The target was a group-specific protein from Sporosarcina: MIEIAIDRNQIEEMAREAIREKLKAIDQEVYFMDSKQVLKYVNMSWNSFNTHILNDPNFHAAIRLGNKWLFDKKELDQYLADFFIAVRDVGGDIQKYTKR

The starting design was a 71-residue minibinder: SEEEEREVRILNETMTMQYDLRQRLGPNATEEQRAAARATVNRYFDRASNAPSDEEIDAIVAEMKRVVEAV

Predicted starting complex, target first:
């Protein structure tokens, strides 16, 4: 068997494949936003975004690359569609939704 | 621009602090603990955003990392 090193190689390959998949999304005109762009896109202050979006464990659109954060626009749009439906279900009160 | 790059840096460090604190608190953290962590992160965001120089931003970021380490 090639080995104890297989486990490390396997982990490295999985990480490389995840990065490749995100880069393919860029090449297919899937857009990534940086931290300033995402706040502008959702029209929220940092405080509101942190409290109502990042606080939600179901939010998975953020990608950490070293000291940078990028946001997958496709994943964000999908999250926002679900988010707006859920807020409307509690009468449009975002504070009521995020306290859940 | 330099101002725009500074803003993105501060946001990146703030997000890093938030996610690192969330991870250190763990899945069993209370809502009170999570809210306190968010409030702490937001205070550091405000301090860094109002810092007069990159040198002061460096000091604030170093302090943010020490706060994370203490949890």
């Amino acid at each position: 068997m090639i080995e104890i090193a297989i486990d490390r190689n396997q982990i490295e390959e999985m990480a490389r494949e995840a990065i490749r998949e995100k880069l393919k999304a860029i090449d297919q005109e899937v857009y990534f936003m940086d931290s300033k762009q995402v706040l502008k896109y959702v029209n929220m202050s940092w405080n509101s975004f942190n409290t109502h979006i990042l606080n939600d464990p179901n939010f998975h659109a953020a990608i950490r690359l070293g000291n940078k954060w990028l946001f997958d626009k496709k994943e964000l749009d999908q999250y926002l569609a679900d988010f707006f439906i859920a807020v409307r279900d509690v009468g449009g009160d975002i504070q009521k939704y995020t306290k859940r | 621009s330099e101002e725009e790059e500074r803003e993105v840096r501060i946001l990146n460090e703030t997000m890093t602090m938030q996610y690192d604190l969330r991870q250190r608190l763990g899945p069993n953290a209370t809502e009170e603990q999570r809210a306190a962590a968010r409030a702490t992160v937001n205070r550091y965001f405000d301090r860094a955003s109002n810092a007069p120089s990159d040198e002061e931003i460096d000091a604030i970021v170093a302090e943010m990392k020490r706060v994370v380490e203490a949890v």

The site centered on a hydrophobic patch formed by the target's Trp46 and Leu54, from helices, and Trp69 and Phe71, from a strand. Lys36, Arg64 and several asparagines bordered it. The binder laid its first helix across this surface, while its second helix met the target around Trp46, Asn50 and Asn55. All structures and effects on binding were computed, and none was measured. Each step made one change to the parent, the best design up to that point.

The first step put phenylalanine in place of the binder's Tyr19, which rested against the target's Leu54 and Trp69 from the first helix. The change was predicted to weaken binding and was not kept. Phenylalanine touched the same residues, so the contacts did not explain the loss, though the hydroxyl may have suited the partly exposed edge of the patch.

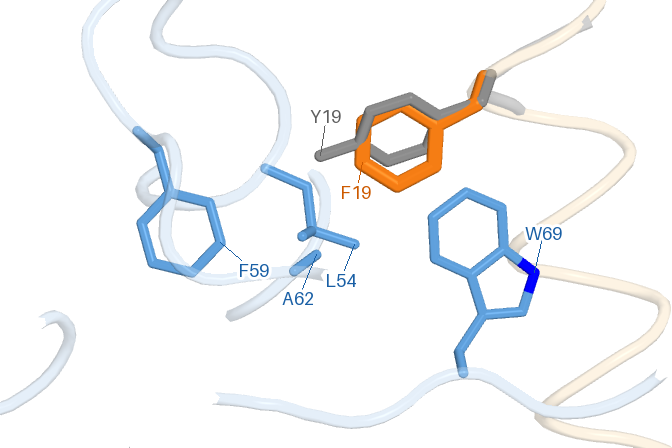
Phenylalanine (orange) in place of Tyr19 (gray), with the target's Leu54, Phe59, Ala62 and Trp69 in blue. Dashes in these pictures mark polar contacts in a single prediction; the discussion ignores those that don't recur across predictions.

Near the start of the same helix, leucine was tried in place of Glu4, which formed a salt bridge with the target's Lys36. This was computed to be strongly unfavorable. No reliable bound arrangement emerged, perhaps because the binder had lost negative charge facing the lysine.

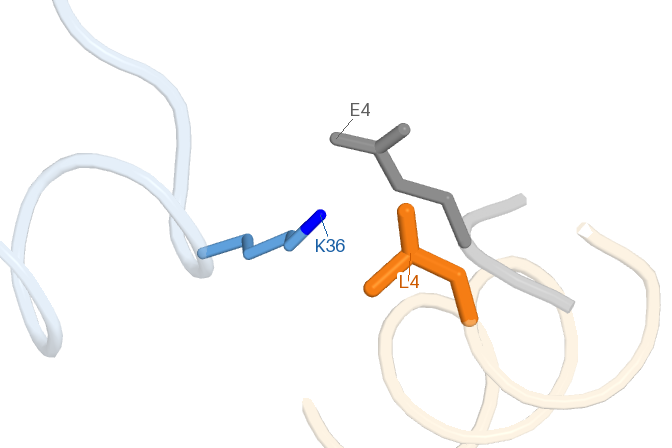
Leucine in place of Glu4, with the target's Lys36.

Methionine in place of Leu11 altered a first-helix side chain nestled among the target's Ser35, Lys36, Leu39 and Trp46. Binding was predicted to weaken greatly. Methionine missed Trp46, and the binder's Val8, Asn12 and Gln18 lost their packing against the target's Lys36, Trp69 and Asn50, respectively. The longer, unbranched chain probably seated the helix less well.

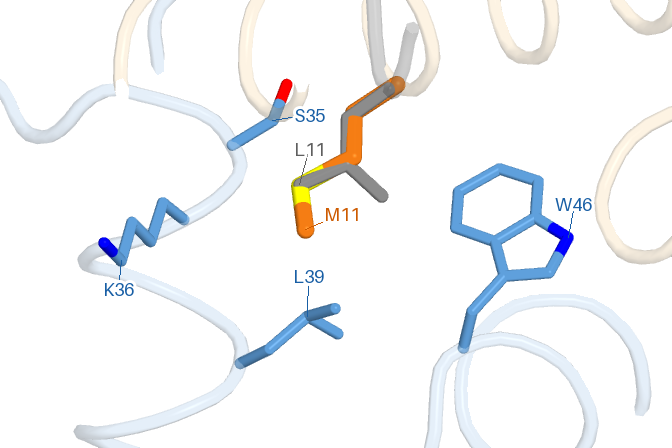
Methionine in place of Leu11, among the target's Ser35, Lys36, Leu39 and Trp46.

The next step put aspartate in place of Glu7, another first-helix acid paired with the target's Lys36. The change was computed to be about neutral, and the parent was retained. Aspartate kept the salt bridge and also lay against the lysine, although the binder's Glu4 lost its own bridge and Gln18 its hydrogen bond to the target's Asn50. Charge seemed to matter more than length at position 7, and Glu4 perhaps offered something beyond a direct ion pair.

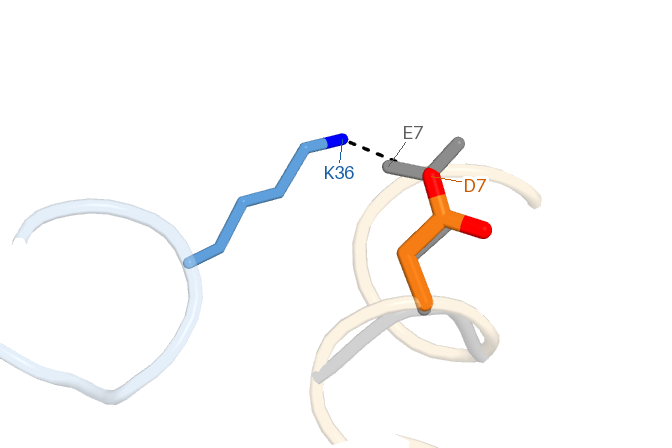
Aspartate in place of Glu7, beside the target's Lys36.

Valine was then tried in place of Asn12, a first-helix residue that hydrogen-bonded to the target's Ser35 and the backbone of Trp69 while touching Lys68 and Trp69. The change was predicted to weaken binding sharply. The variant could not be placed on the target with confidence. Valine's side chain cannot form hydrogen bonds, so it probably left those polar groups without a partner.

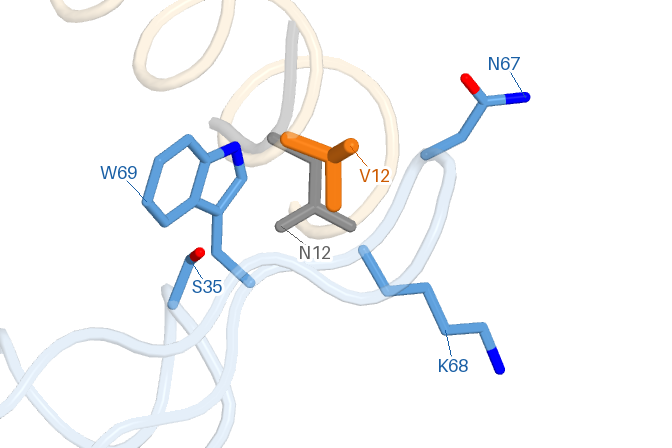
Valine in place of Asn12, laid onto the parent's pose, with the target's Ser35, Asn67, Lys68 and Trp69.

Toward the far end of the first helix, histidine went in place of Arg22, which donated a hydrogen bond to the backbone of the target's Leu54. This was computed to be unfavorable. Histidine made no lasting contact with the target, likely because its short, rigid side chain could not reach an acceptor.

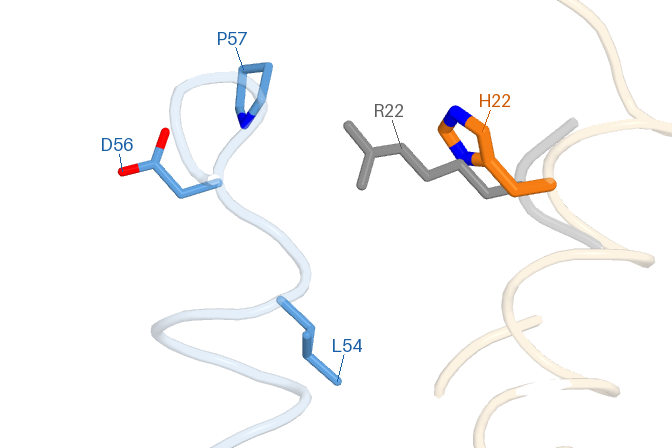
Histidine in place of Arg22, with the target's Leu54, Asp56 and Pro57.

Arginine in place of Glu4 reversed the charge of a binder residue paired with the target's Lys36. Predicted binding was much weaker. Arginine found a salt bridge with the target's Asp34 but brought positive charge close to Lys36, and the binder's Gln18 lost its hydrogen bond to Asn50. Together with the leucine result, this suggested a preference for an acid that a new ion pair could not offset.

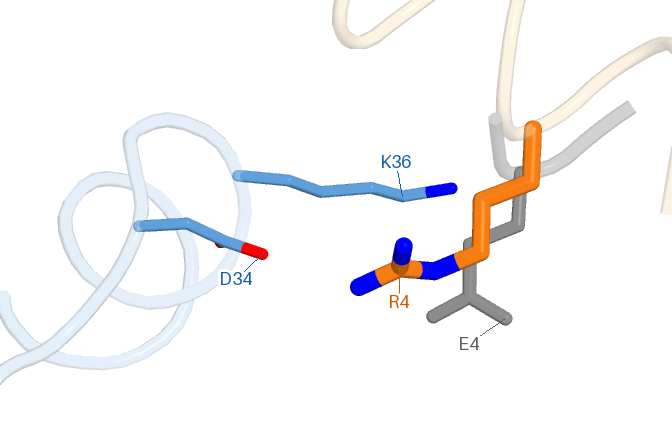
Arginine in place of Glu4, with the target's Asp34 and Lys36.

Valine in place of Leu11 shortened the side chain that met the target's Ser35, Lys36, Leu39 and Trp46. The change was computed to be highly unfavorable. Valine no longer reached Lys36, though the other contacts remained, and it was probably too small to fill the space.

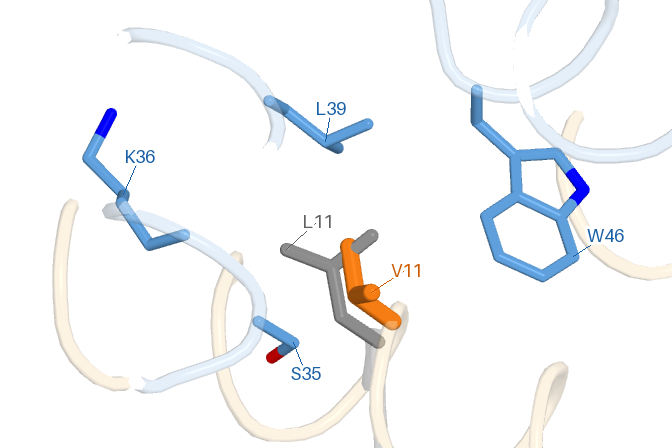
Valine in place of Leu11, among the target's Ser35, Lys36, Leu39 and Trp46.

On the second helix, isoleucine was put in place of Phe45, whose ring leaned on the target's Trp46. This was predicted to weaken binding greatly. The modelled complex was too uncertain to show new contacts, but a branched aliphatic group may have been a poor substitute for a flat ring against tryptophan.

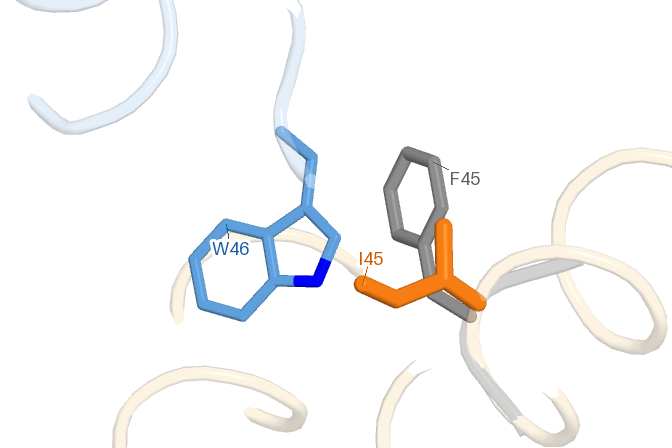
Isoleucine in place of Phe45, laid onto the parent's pose, with the target's Trp46.

In the middle of the first helix, isoleucine was put in place of Met15, which reached into the patch of the target's Trp46, Leu54, Trp69 and Phe71. The change was predicted to strengthen binding, and this design became the parent. Isoleucine kept the same partners, and the binder's Tyr19 gained contact with the target's Ala62, while Leu11 lost touch with Trp46 and Gln18 lost its hydrogen bond to Asn50. Being less flexible than methionine, isoleucine may have filled the hollow at a smaller cost in conformational freedom.

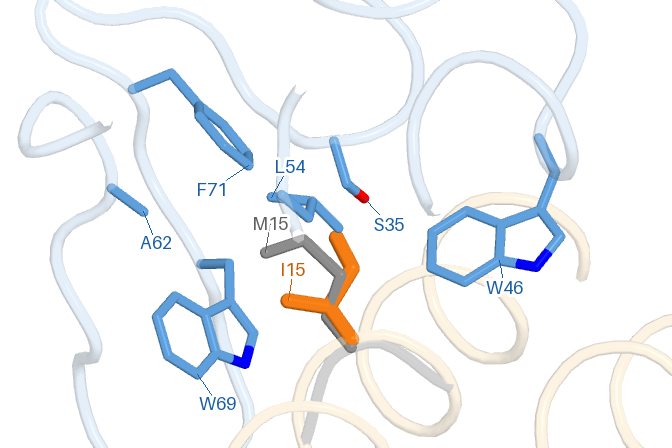
Isoleucine in place of Met15, with the target's Trp46, Leu54, Ala62, Trp69 and Phe71.

On this parent, alanine went in place of Arg22, the hydrogen-bond donor to the backbone of the target's Leu54. The result was computed to be strongly unfavorable. Alanine held no persistent contact, and the binder shifted on the target, suggesting that a polar link helped to locate this end of the helix.

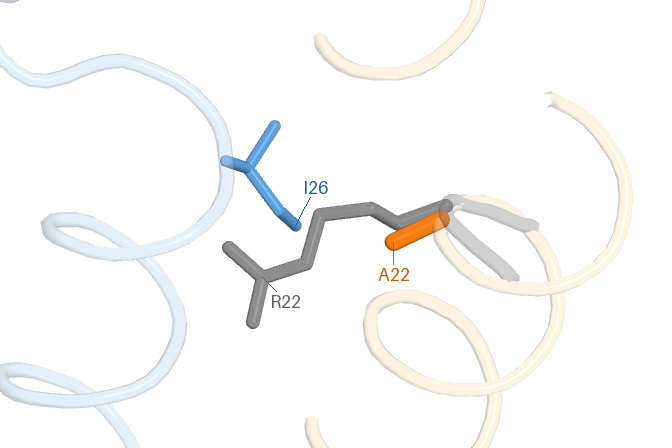
Alanine in place of Arg22, with the parent laid onto the variant's pose and the target's Ile26 drawn.

Phenylalanine was tried in place of Leu11, which in this parent touched the target's Ser35, Lys36 and Leu39. Binding was predicted to weaken severely. The ring had the same neighbors, so the contacts alone gave no reason. Since methionine and valine had also fared badly, the site seemed to select for leucine's shape as well as its hydrophobicity.

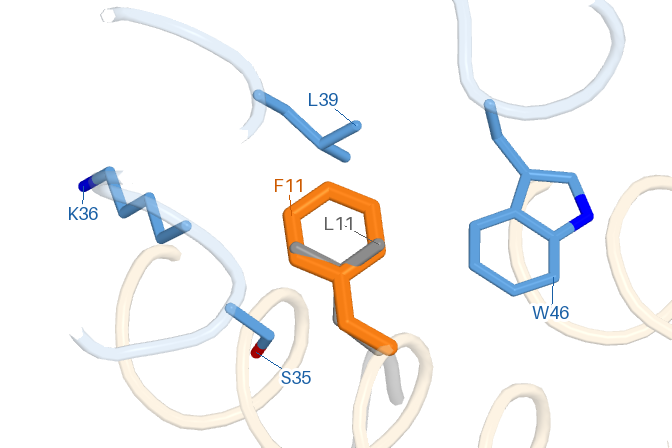
Phenylalanine in place of Leu11, among the target's Ser35, Lys36, Leu39 and Trp46.

Glutamine in place of Glu7 exchanged the acid bridged to the target's Lys36 for an amide of similar size. This was computed to be highly unfavorable, and no dependable binding mode was found. The contrast with aspartate pointed to negative charge as the feature that mattered.

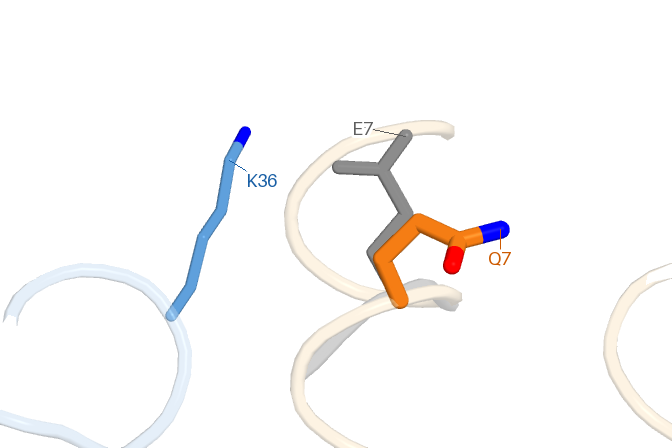
Glutamine in place of Glu7, laid onto the parent's pose, with the target's Lys36.

Alanine was next put in place of Arg38, a second-helix residue that lay against the target's Asn55 and hydrogen-bonded to it. The change was computed to be favorable and was carried forward with Ile15. Alanine still touched Asn55, and its backbone formed a hydrogen bond with the target's Asn50. The binder's Gln18 gained hydrogen bonds to Asn50 and Asn55, and Arg22 gained a bond to the backbone of the target's Asp56. Removing the bulky arginine probably let these polar groups settle together.

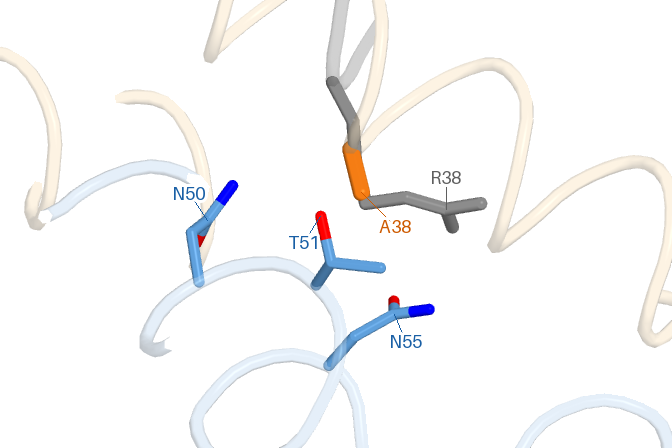
Alanine in place of Arg38, with the target's Asn50, Thr51 and Asn55.

The following step put phenylalanine in place of the new Ala38, which contacted the target's Asn50 and Asn55. It was predicted to weaken binding greatly. The ring touched Asn55, but the backbone bond to Asn50 disappeared, as did the salt bridge between the binder's Asp20 and the target's Arg64. New packing of the binder's Asn12 against Trp69 and Gln18 against Leu54 did not compensate. Bulk here seemed to disturb the fit well beyond its own neighborhood.

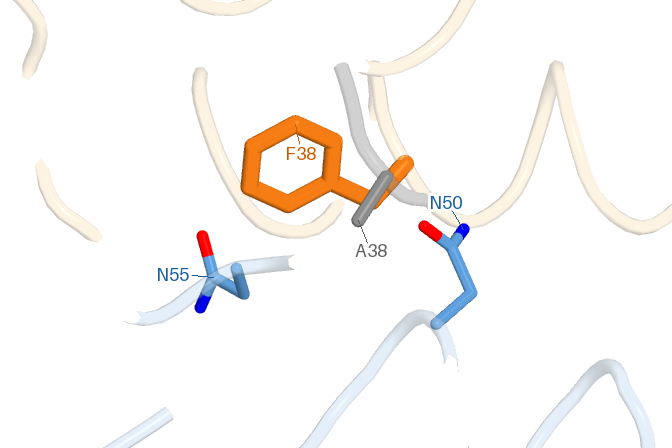
Phenylalanine in place of Ala38, with the target's Asn50 and Asn55.

Valine went in place of Glu7, which by now lay against the target's Lys36 as well as pairing with its charge. The change was computed to be strongly unfavorable. As with glutamine, the binder's position became uncertain, consistent with a need for an acid at this position.

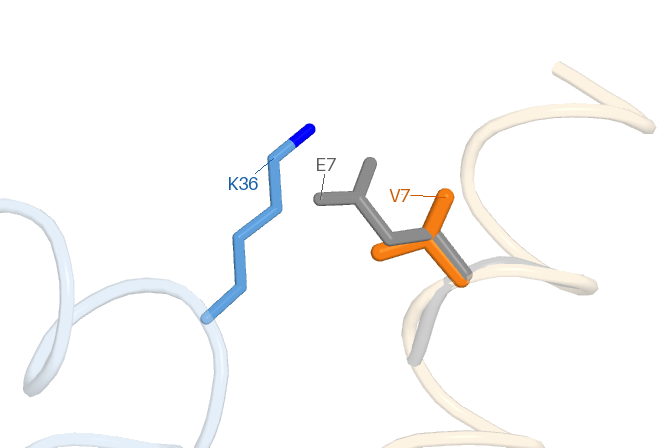
Valine in place of Glu7, laid onto the parent's pose, with the target's Lys36.

Histidine in place of Phe45 offered a smaller, more polar side chain where the second helix met the target's Trp46. Predicted binding was essentially unchanged, and the parent kept phenylalanine. Histidine preserved the contact with Trp46. Set beside the isoleucine result, this suggested that a flat aromatic ring counted for more than hydrophobicity.

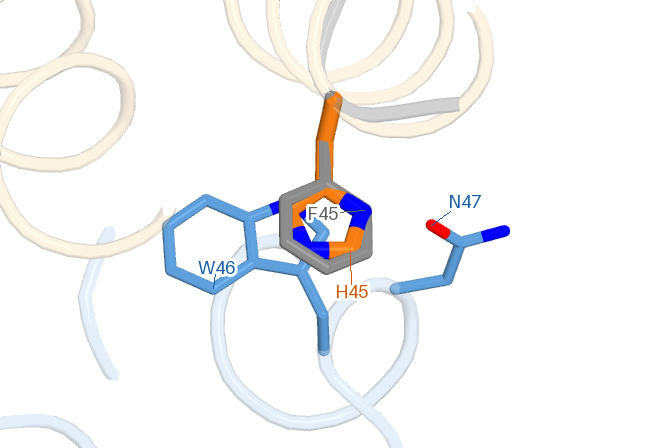
Histidine in place of Phe45, with the target's Trp46 and Asn47.

Methionine was tried in place of Asp20, the first-helix acid paired with the target's Arg64. This was predicted to weaken binding sharply. No well-defined complex resulted, plausibly because a neutral chain could not replace the salt bridge securing that edge of the interface.

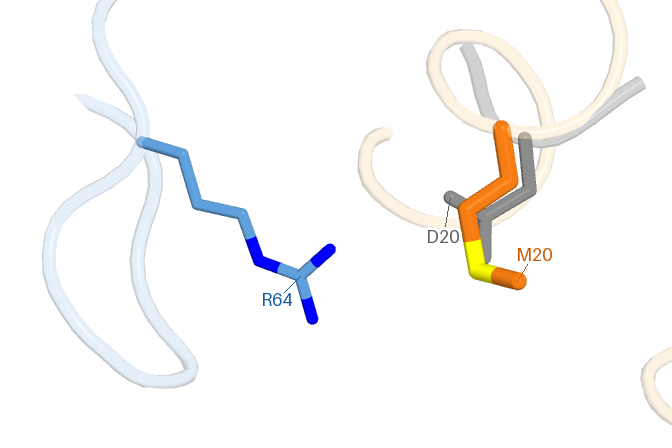
Methionine in place of Asp20, laid onto the parent's pose, with the target's Arg64.

Glutamine was put in place of Arg22, which now hydrogen-bonded to the backbone of the target's Leu54 and Asp56. The change was computed to be roughly neutral and was not adopted. Glutamine bonded to the target's Asn55 instead, while the binder's Ala38 lost its backbone bond to Asn50. Unlike histidine and alanine in earlier parents, it apparently had the reach and flexibility to keep a polar link, even without a charge.

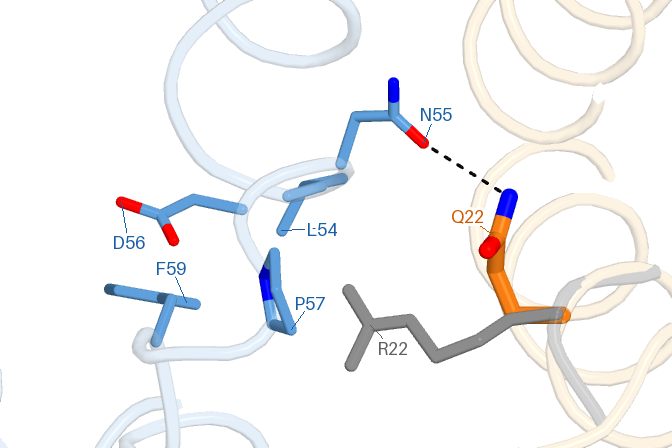
Glutamine in place of Arg22, with the target's Leu54, Asn55, Asp56, Pro57 and Phe59.

The best design carried isoleucine in place of Met15 and alanine in place of Arg38, and its binding was computed to be far more favorable than that of the starting design. Its sequence was: SEEEEREVRILNETITMQYDLRQRLGPNATEEQRAAAAATVNRYFDRASNAPSDEEIDAIVAEMKRVVEAV

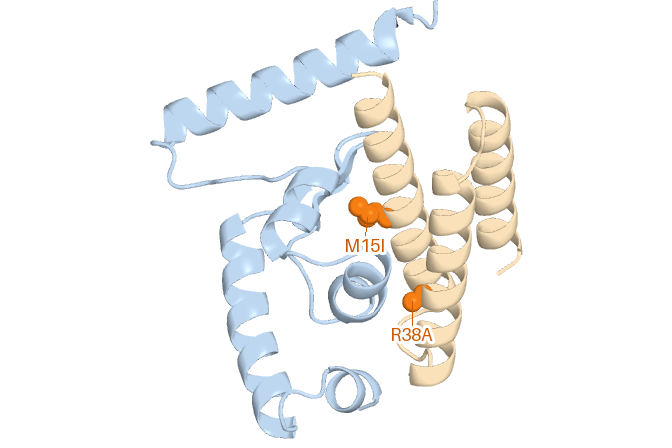
The final complex, with the target in pale blue, the binder in pale orange, and Ile15 and Ala38 as orange spheres.

For this target, the predictions favored a closely fitted hydrophobic center on the binder's first helix. Isoleucine at 15 suited the patch of the target's Trp46, Leu54, Trp69 and Phe71, leucine at 11 outdid smaller, longer and aromatic replacements, and tyrosine at 19 was preferred to phenylalanine. On the second helix, position 45 did best with a flat ring, phenylalanine or histidine, against Trp46.

Around that center, they favored acids at binder positions 4 and 7 facing the target's Lys36, and at 20 facing Arg64. They also favored asparagine at 12 for the target's Ser35 and Trp69 backbone, a long, flexible hydrogen-bond donor at 22, and a residue as small as alanine at 38, beside the target's Asn50 and Asn55. The changes to avoid were neutralizing or reversing those acids, trading hydrogen-bonding side chains at 12 or 22 for nonpolar ones, reshaping Leu11, and adding bulk at 38.